# Designing a minibinder for a DUF4019 domain

A surface rich in lysine and arginine poses a chemical problem. Its charges offer salt bridges, but they are already well served by water, and a binder must repay the cost of displacing it. Our target, a DUF4019 domain-containing protein from the Telluria group, presents such a surface, where an exposed strand edge lies beside a loop and a short helix. Every structure and effect on binding below is a computational judgment from a predicted complex, not a measurement.

Target sequence: MRRHINMFILPLLLCAAATSLAKGPQLASITDAQAAKIDAELQVKTTNKALEQAVAEAAPTIAPFLKANSCLGGYDASALNVYAAPGKTYPNNNYIGGPLPTMRRHTKGECATVVRIHGWDMPAKNALRFEVVYVSDSSGESGKSRHELQRQASGEWLFRK

Starting binder, 63 residues: LENEEVNIYIKYTDGSGIEHEHWARVTLKELEETIEMFKGNPELTFEIFIILEDGTLVKVAER

Modelled complex:
């Protein structure tokens, strides 16, 4: 009787639940609805096929970047360096490139919601620009950021700014 | 006076070259704290405005 109770099922379930909640950088936890909104906004449909293809290729970089950046409390952004192009560095101190540091009335422990990803443009064959709009669900404060990615020789798109 | 609220607009470029715009409604105390935060970060270029009721922007800080 005790051997069947000690089978691996219970510890594995507890470990899986704990690790899924603790995996992000030390950020507020993004909600499923917030994450899904980012993914939906990256489903770009346009008559410009080169732009549509570039967005689709860059989405695997843009989505996790925005999911992290919407949750940063404003100081250590070094976890974003995995998305950075050569010559770009996200600091481990004094980062205000995310929305939350300027949202003074935002409820602590909550991420900002990405409400729109738009303004898509290709200033060059290997460059992709966009704007992201964040809103605090708790305060109504909003922020907008303009980004540019560079396509690497590997085919990977990485943030230049 | 410190509890009085204003609408603000901030236009800034961070040390990584990312351009940002920010809109908020804040107390005058919170605006002062925001100005101090921006002035305390030497890598920022910025303009901070109060938005008047008629939509006019009044610049209150910059670098």
């Amino acid at each position: 009787m005790r051997r069947h109770i000690n089978m691996f099922i219970l510890p594995l379930l507890l470990c899986a639940a704990a690790t899924s909640l603790a995996k992000g950088p030390q950020l507020a936890s993004i909600t499923d609805a917030q994450a899904a909104k980012i993914d939906a906004e990256l489903q770009v449909k346009t008559t410009n096929k080169a732009l549509e293809q570039a967005v689709a290729e860059a989405a695997p970089t843009i989505a996790p970047f925005l999911k992290a950046n919407s949750c940063l409390g404003g100081y250590d952004a070094s976890a974003l360096n995995v998305y950075a192009a050569p010559g770009k560095t996200y600091p481990n101190n004094n980062y205000i490139g995310g929305p939350l540091p300027t949202m003074r009335r935002h409820t602590k422990g909550e991420c900002a919601t990405v409400v729109r990803i738009h303004g898509w443009d290709m200033p060059a064959k290997n460059a992709l620009r966009f704007e992201v709009v964040y809103v605090s669900d708790s305060s109504g404060e909003s922020g907008k950021s303009r980004h540019e990615l560079q396509r690497q020789a590997s085919g990977e798109w990485l943030f230049r700014k | 006076l410190e509890n009085e609220e204003v609408n603000i607009y901030i236009k800034y470029t961070d040390g990584s070259g990312i351009e940002h715009e920010h809109w908020a409604r804040v107390t005058l105390k919170e605006l002062e704290e925001t100005i101090e935060m921006f002035k305390g970060n030497p890598e920022l270029t910025f303009e901070i405005f109060i938005i008047l009721e008629d939509g006019t922007l009044v610049k209150v800080a910059e670098r």

The binder's second strand pairs through its backbone with target S142, K144 and R146. Its first strand and first helix face target I96 and T102, with target R104 and R105 nearby. Each variant is built on the running best, initially this starting design, and compared with it.

## 1. E19->H and E21->N

Binder E19 and E21, on the second strand, pair with target R146 and K144 respectively, each through both a backbone hydrogen bond and a salt bridge. If both mutations are applied, binding is predicted to go down sharply.

The model no longer places the binder with confidence. Losing both negative charges opposite a basic strand is a plausible cause, and the starting design stays.

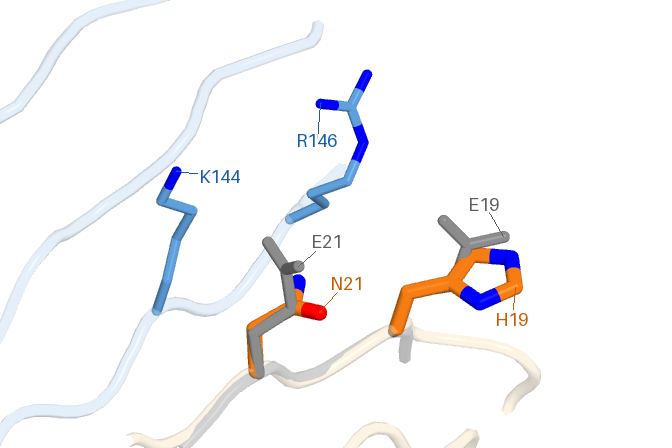
E19->H and E21->N are overlaid on the earlier design's pose near target K144 and R146, with old side chains gray, new ones orange and target residues blue. Only one of the repeated predictions is pictured each time, with dashes for its possible hydrogen bonds; the description keeps to bonds found in a majority of the models.

## 2. E5->W and Y12->L

Binder E5, in a loop, forms a salt bridge with target R105. Y12, on the first strand, rests against target I96 and T102 and hydrogen bonds to the I96 backbone. Here the two mutations lower predicted binding.

No reliable pose emerges, so the contacts cannot tell us whether the bulky tryptophan or the missing tyrosine ring matters more. Neither mutation is kept.

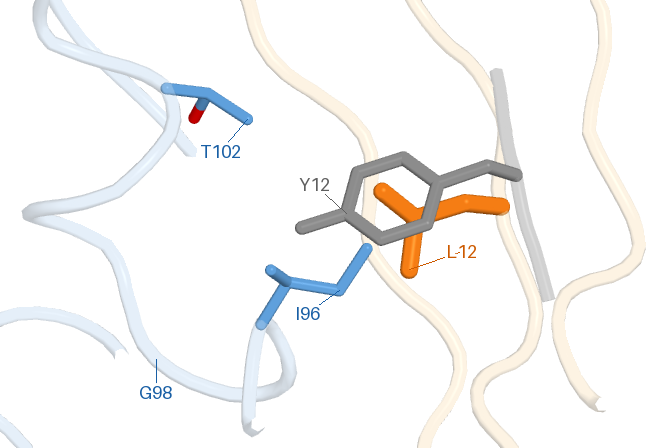
Y12->L is shown with target I96, G98 and T102.

## 3. S16->A and A24->Y

Binder S16, in a loop, hydrogen bonds to target K88 through its side chain and backbone, while A24, on the second strand, touches target E141. With these mutations, the modelled binder holds the target far less firmly.

The pose is again uncertain. A tyrosine may not fit where a methyl group sufficed, though the serine hydroxyl is also gone. We discard both.

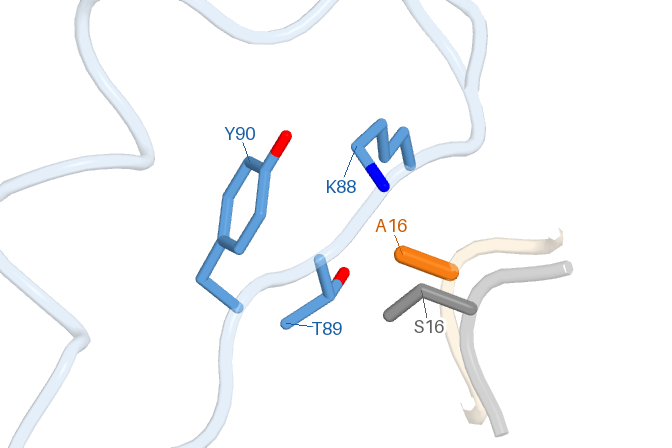
S16->A is shown with target K88, T89 and Y90.

## 4. Y12->A and H20->F

Y12 covers target I96 and T102. Binder H20, on the second strand, lies against target G97 and hydrogen bonds to target S145. In silico, this variant's affinity declines relative to the running best.

A12 makes no lasting contact with the target. F20 meets target I96 and S145 but has no polar atom in its side chain for the hydrogen bond. Its new packing apparently cannot cover these losses, and the pair is dropped.

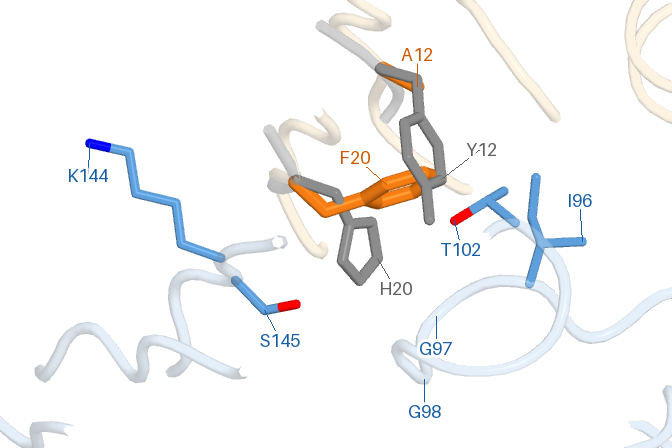
H20->F and Y12->A are shown with target I96, G97, T102 and S145.

## 5. I18->K and R25->F

Both positions are on the second strand. I18 leans on target H147 and K161, and the backbone of R25 hydrogen bonds to target R105. For these mutations, the model expects binding to fall steeply.

It finds no convincing arrangement of the complex. A lysine beside target K161 could be repelled, but R25->F may contribute too. The starting design remains the running best.

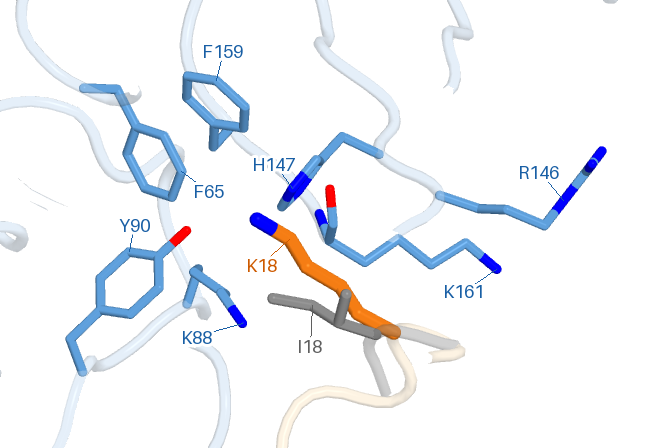
I18->K is overlaid on the earlier design's pose, with target residues including K88, R146, H147 and K161.

## 6. S16->A and E21->H

S16 hydrogen bonds to target K88, and E21 pairs with target K144 by backbone and charge. If these mutations are applied, binding is expected to go down.

Both backbone bonds survive, and H21 lies along K144, but the hydroxyl bond and the salt bridge disappear. This suggests that backbone pairing alone does not account for the fit. Since the pose tolerates A16 here, A24->Y becomes the likelier disruptor in variant 3. Neither mutation goes forward.

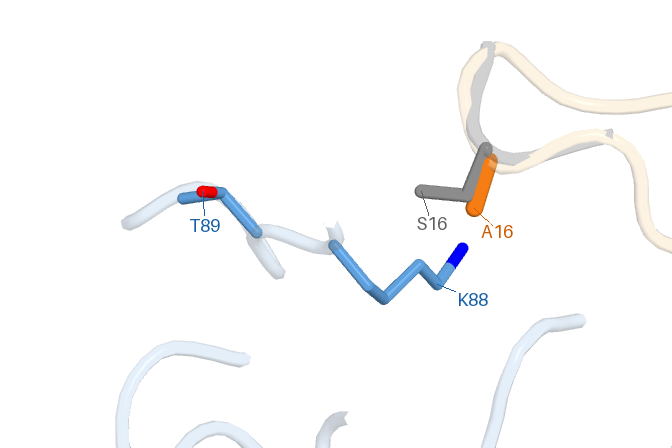
S16->A is shown with target K88 and T89.

## 7. Y12->F and V26->F

Y12 packs against target I96 and T102, with its hydroxyl bonded to the I96 backbone. V26, on the second strand, only grazes target R105. Here the two mutations raise predicted binding substantially.

F12 gives up the hydrogen bond but keeps both packing partners, so the ring seems to be the useful part of the tyrosine. F26 reaches target R104, and binder E21 gains packing against target K144. Aromatic faces suit arginine's flat guanidinium group and its aliphatic stem, which may explain some of the gain. We cannot divide the credit, and both mutations enter the running best.

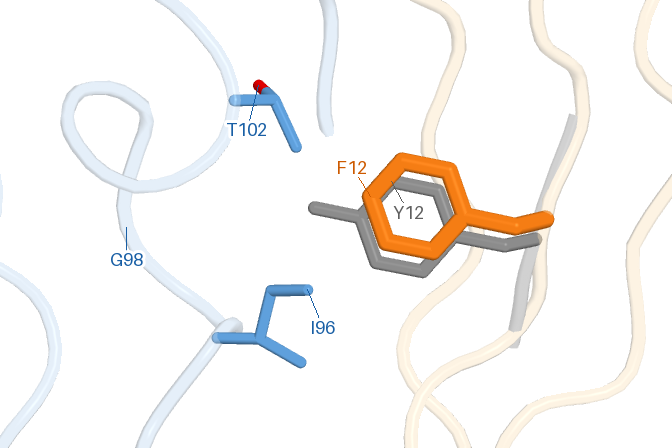
Y12->F is shown with target I96, G98 and T102.

## 8. G17->Q and L44->V

Binder G17, at the start of the second strand, just brushes target K161. L44, in a loop, contacts target I96. With these mutations, the binder is predicted to hold the target less firmly.

Q17 finds no stable partner, and V44 still touches I96. The contacts explain little, though the turn may need glycine's flexibility or valine may fill the space less well. Both are set aside.

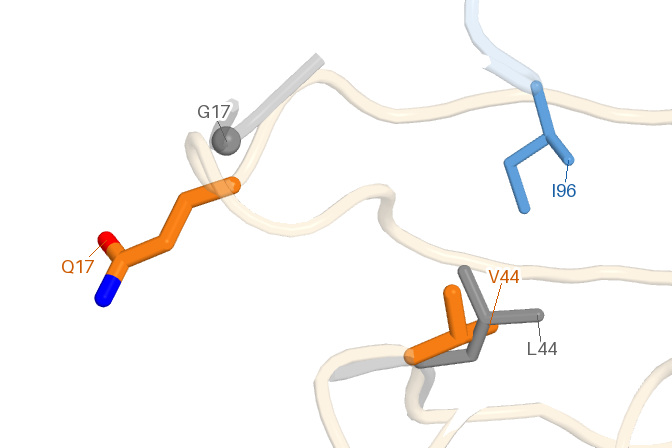
L44->V and G17->Q are shown with target I96.

## 9. H22->Q and W23->L

On the second strand, H22 hydrogen bonds to target T102 and the S142 backbone, and packs against target T102, M103 and E141. W23 pairs with the S142 backbone and lies against target K144. In silico, this variant's affinity drops below that of the running best.

Q22 retains only the T102 contacts, and L23 only the backbone bond. The rings probably supply surface that these replacements cannot match, so we keep H22 and W23.

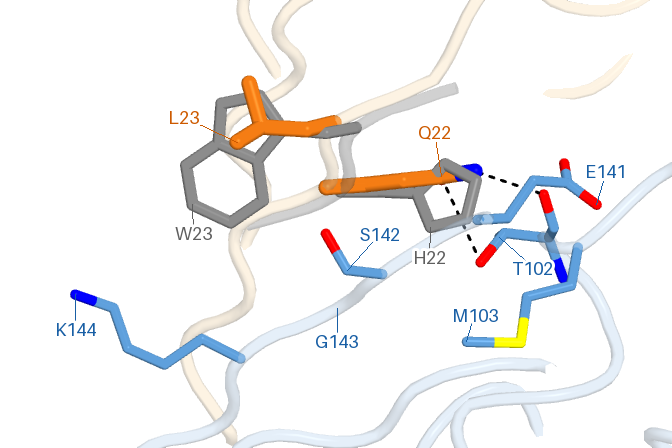
H22->Q and W23->L are shown with target T102, M103, E141, S142 and K144.

## 10. I18->T

I18 sits against target H147 and K161. For this single mutation, the model expects binding to rise.

T18 keeps the K161 contact and loses H147. Elsewhere, binder S16 picks up packing with target K88, and binder F38 with target I96. Threonine retains the branched shape that suits a strand, while being smaller and more polar, which may fit these charged surroundings better. T18 joins the running best.

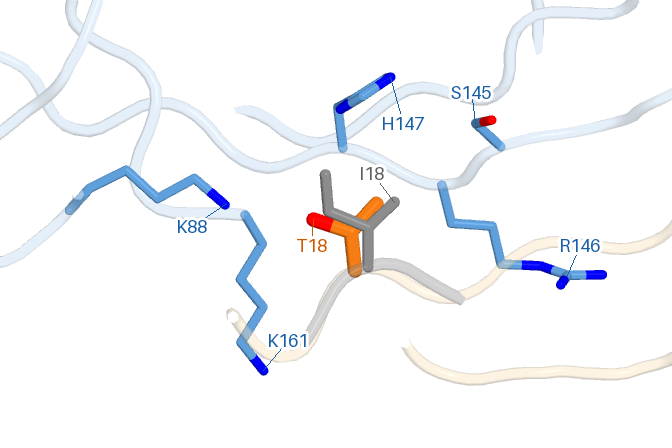
I18->T is shown with target K88, S145, R146, H147 and K161.

## 11. H20->S and H22->Q

H20 touches target G97 and hydrogen bonds to S145, while H22 contacts target T102, M103 and S142. If both mutations are applied, predicted binding goes down by a wide margin.

S20 keeps the S145 bond but no longer reaches G97. Q22 holds only T102, and binder T18 loses target K161. Preserving some hydrogen bonds apparently does not replace the shape of the two rings. The histidines stay.

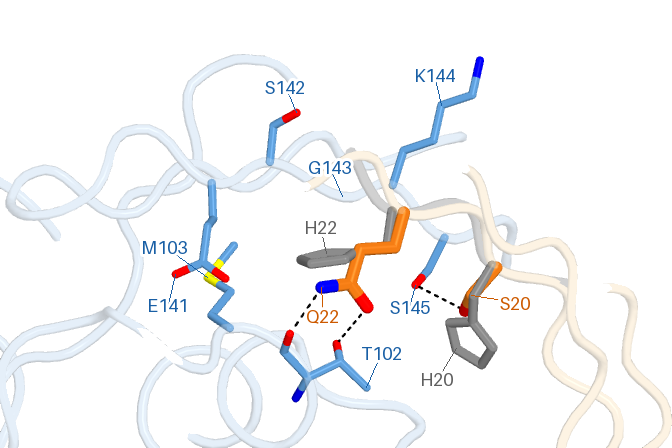
H22->Q and H20->S are shown with target T102, M103, S142 and S145.

## 12. H20->Q and L44->M

H20 lies between target G97 and S145, and L44 rests on target I96. Here the mutations greatly lower computed binding.

Yet Q20 keeps both partners and adds a bond to the G97 backbone, while M44 still meets I96. The contacts do not explain the decline, although ordering two flexible side chains could be costly. Neither is adopted.

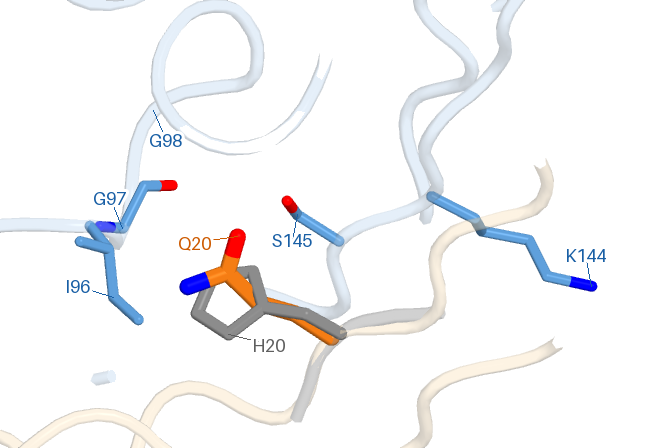
H20->Q is shown with target I96, G97 and S145.

## 13. E19->D and E33->D

In the running best, E19 contacts target R146 through the backbone alone. Binder E33, on the first helix, packs against target R104 and forms a salt bridge with it. With both acids shortened, the modelled binder holds the target about as firmly.

D19 preserves the strand pairing, and D33 keeps the salt bridge without the packing. Exact length seems unimportant at these positions. The running best is unchanged.

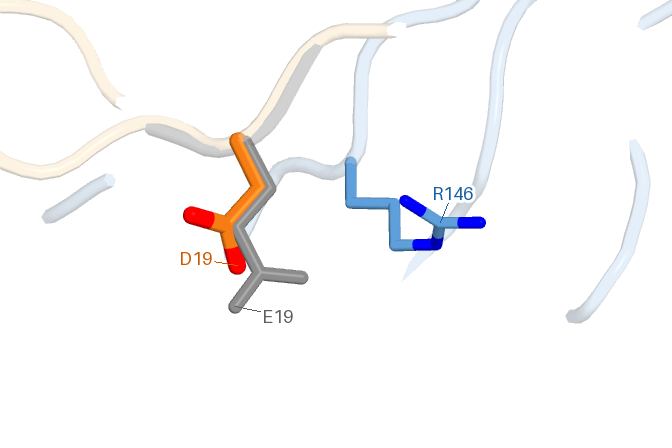
E19->D is shown with target R146.

## 14. E19->K and F38->M

E19 pairs with the backbone of target R146, and binder F38, on the first helix, covers target I96 and T102. In silico, this variant's affinity falls short of the running best.

K19 keeps the backbone bond but puts a positive charge near an arginine, and M38 has no persistent target contact. Repulsion, lost nonpolar packing or both could be responsible. We reject the pair.

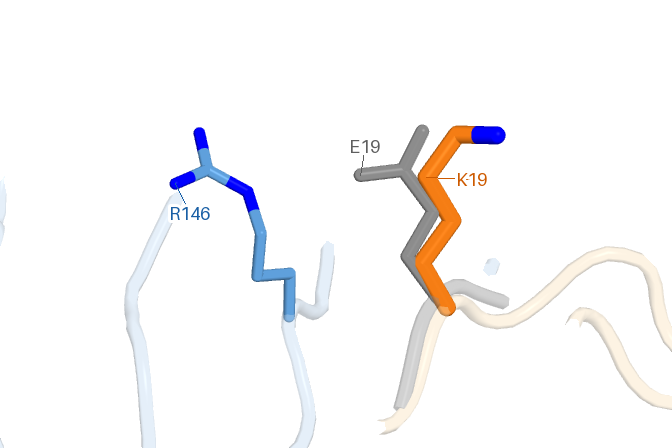
E19->K is shown with target R146.

## 15. E19->D and L44->I

E19 again faces target R146, and L44 touches target I96. For these mutations, the model expects binding to hold.

D19 and I44 keep those contacts, and binder D14 now touches target G97. Isoleucine matches leucine in size and nonpolar character, which probably explains why it is tolerated. With no clear gain, nothing is carried forward.

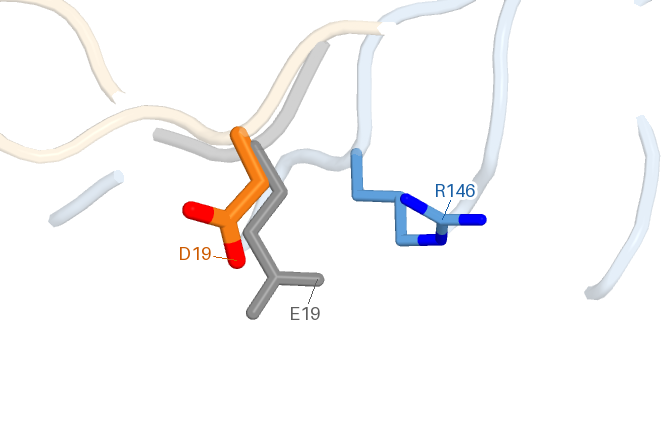
E19->D is shown beside target R146.

## 16. E19->D

This variant isolates the shortening of E19, whose backbone bonds to target R146. If it is applied alone, predicted binding stays flat.

The backbone bond and negative charge both remain, so either acid appears to serve. That also suggests E33->D and L44->I were each close to neutral. We retain E19.

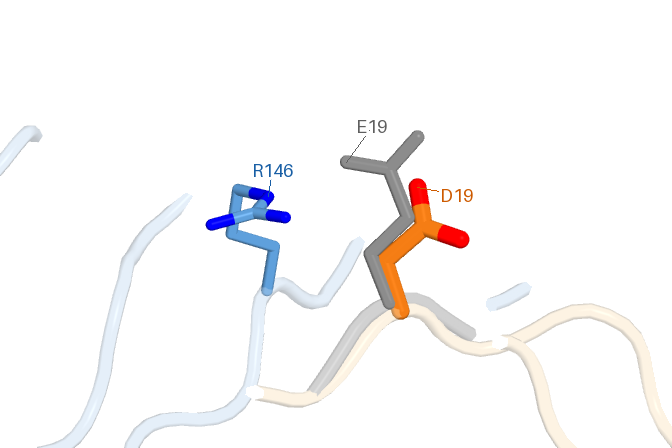
The single mutation E19->D is shown with target R146.

## 17. E5->P and S16->K

These are both loop positions. E5 forms a salt bridge with target R105, and S16 hydrogen bonds to and packs against target K88. Here the mutations raise predicted binding.

P5 now rests against R105, and K16 moves to target Y90. The binder also gains packing from F26 to target T102 and from M37 to target I96, plus a bond from the R25 backbone to target E141. Meanwhile, binder F12 loses T102, and H22 loses target M103 and its bond to the T102 backbone.

Proline may stiffen its loop, and lysine's hydrocarbon stem can lie on a tyrosine ring, but so broad a rearrangement cannot be assigned to either alone. Both enter the running best.

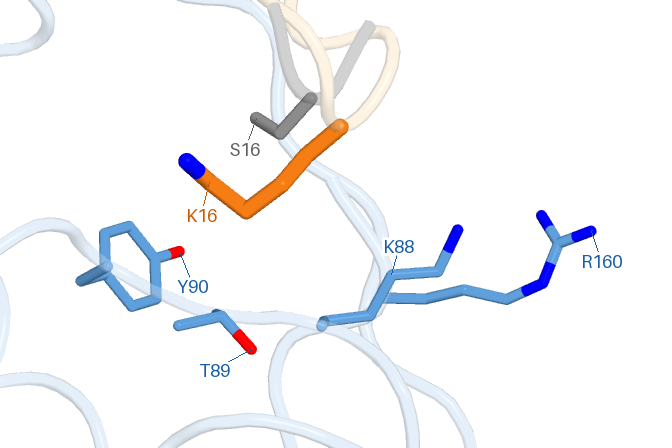
S16->K is shown with target K88, T89, Y90 and R160.

## 18. I10->L and K16->V

Binder I10, on the first strand, touches target T102, and K16 lies against target Y90. With these mutations, the binder is expected to hold the target about as firmly.

L10 only skims T102, V16 keeps Y90, and binder T18 gains target H147. Position 16 therefore seems to offer packing that does not require a positive charge. Neither mutation is kept.

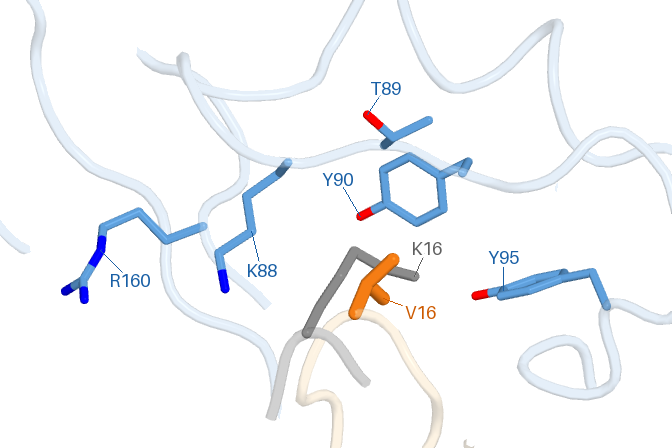
K16->V is shown with target K88, T89, Y90, Y95 and R160.

## What this target wants

The best design overall is variant 17, carrying E5->P, Y12->F, S16->K, I18->T and V26->F. Its interface is modelled with confidence, and its predicted binding is far better than the starting design's.

Final binder: LENEPVNIYIKFTDGKGTEHEHWARFTLKELEETIEMFKGNPELTFEIFIILEDGTLVKVAER

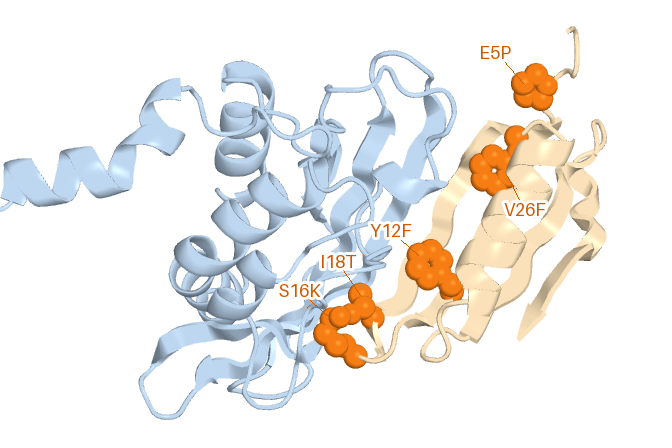
The final complex is shown with the target pale blue, the binder pale orange and the side chains that differ from the start as orange spheres.

The predictions favor a strand that pairs with target S142, K144 and R146 through binder positions 23, 21 and 19. They favor acids at 19 and 21, both of which form salt bridges with target R146 in the final model, along with the rings of H20, H22 and W23. At 18, threonine is preferred to isoleucine beside target K161.

Around target I96 and T102, they favor nonpolar packing from F12, F38 and leucine or isoleucine at 44, supported by I10 and M37. Target R104 and R105 are met by F26, P5 and acids at 30 and 33, while target Y90 accepts lysine or valine at 16.

They weigh against lysine at 18 or 19, losing the acid at 21, a bulky residue at 24, and replacing the rings at 12, 20, 22, 23 or 38 with the nonaromatic side chains tried. Phenylalanine at 20 also looks unfavorable. These cautions come from paired mutations, so each is less certain for an individual position than for the pair.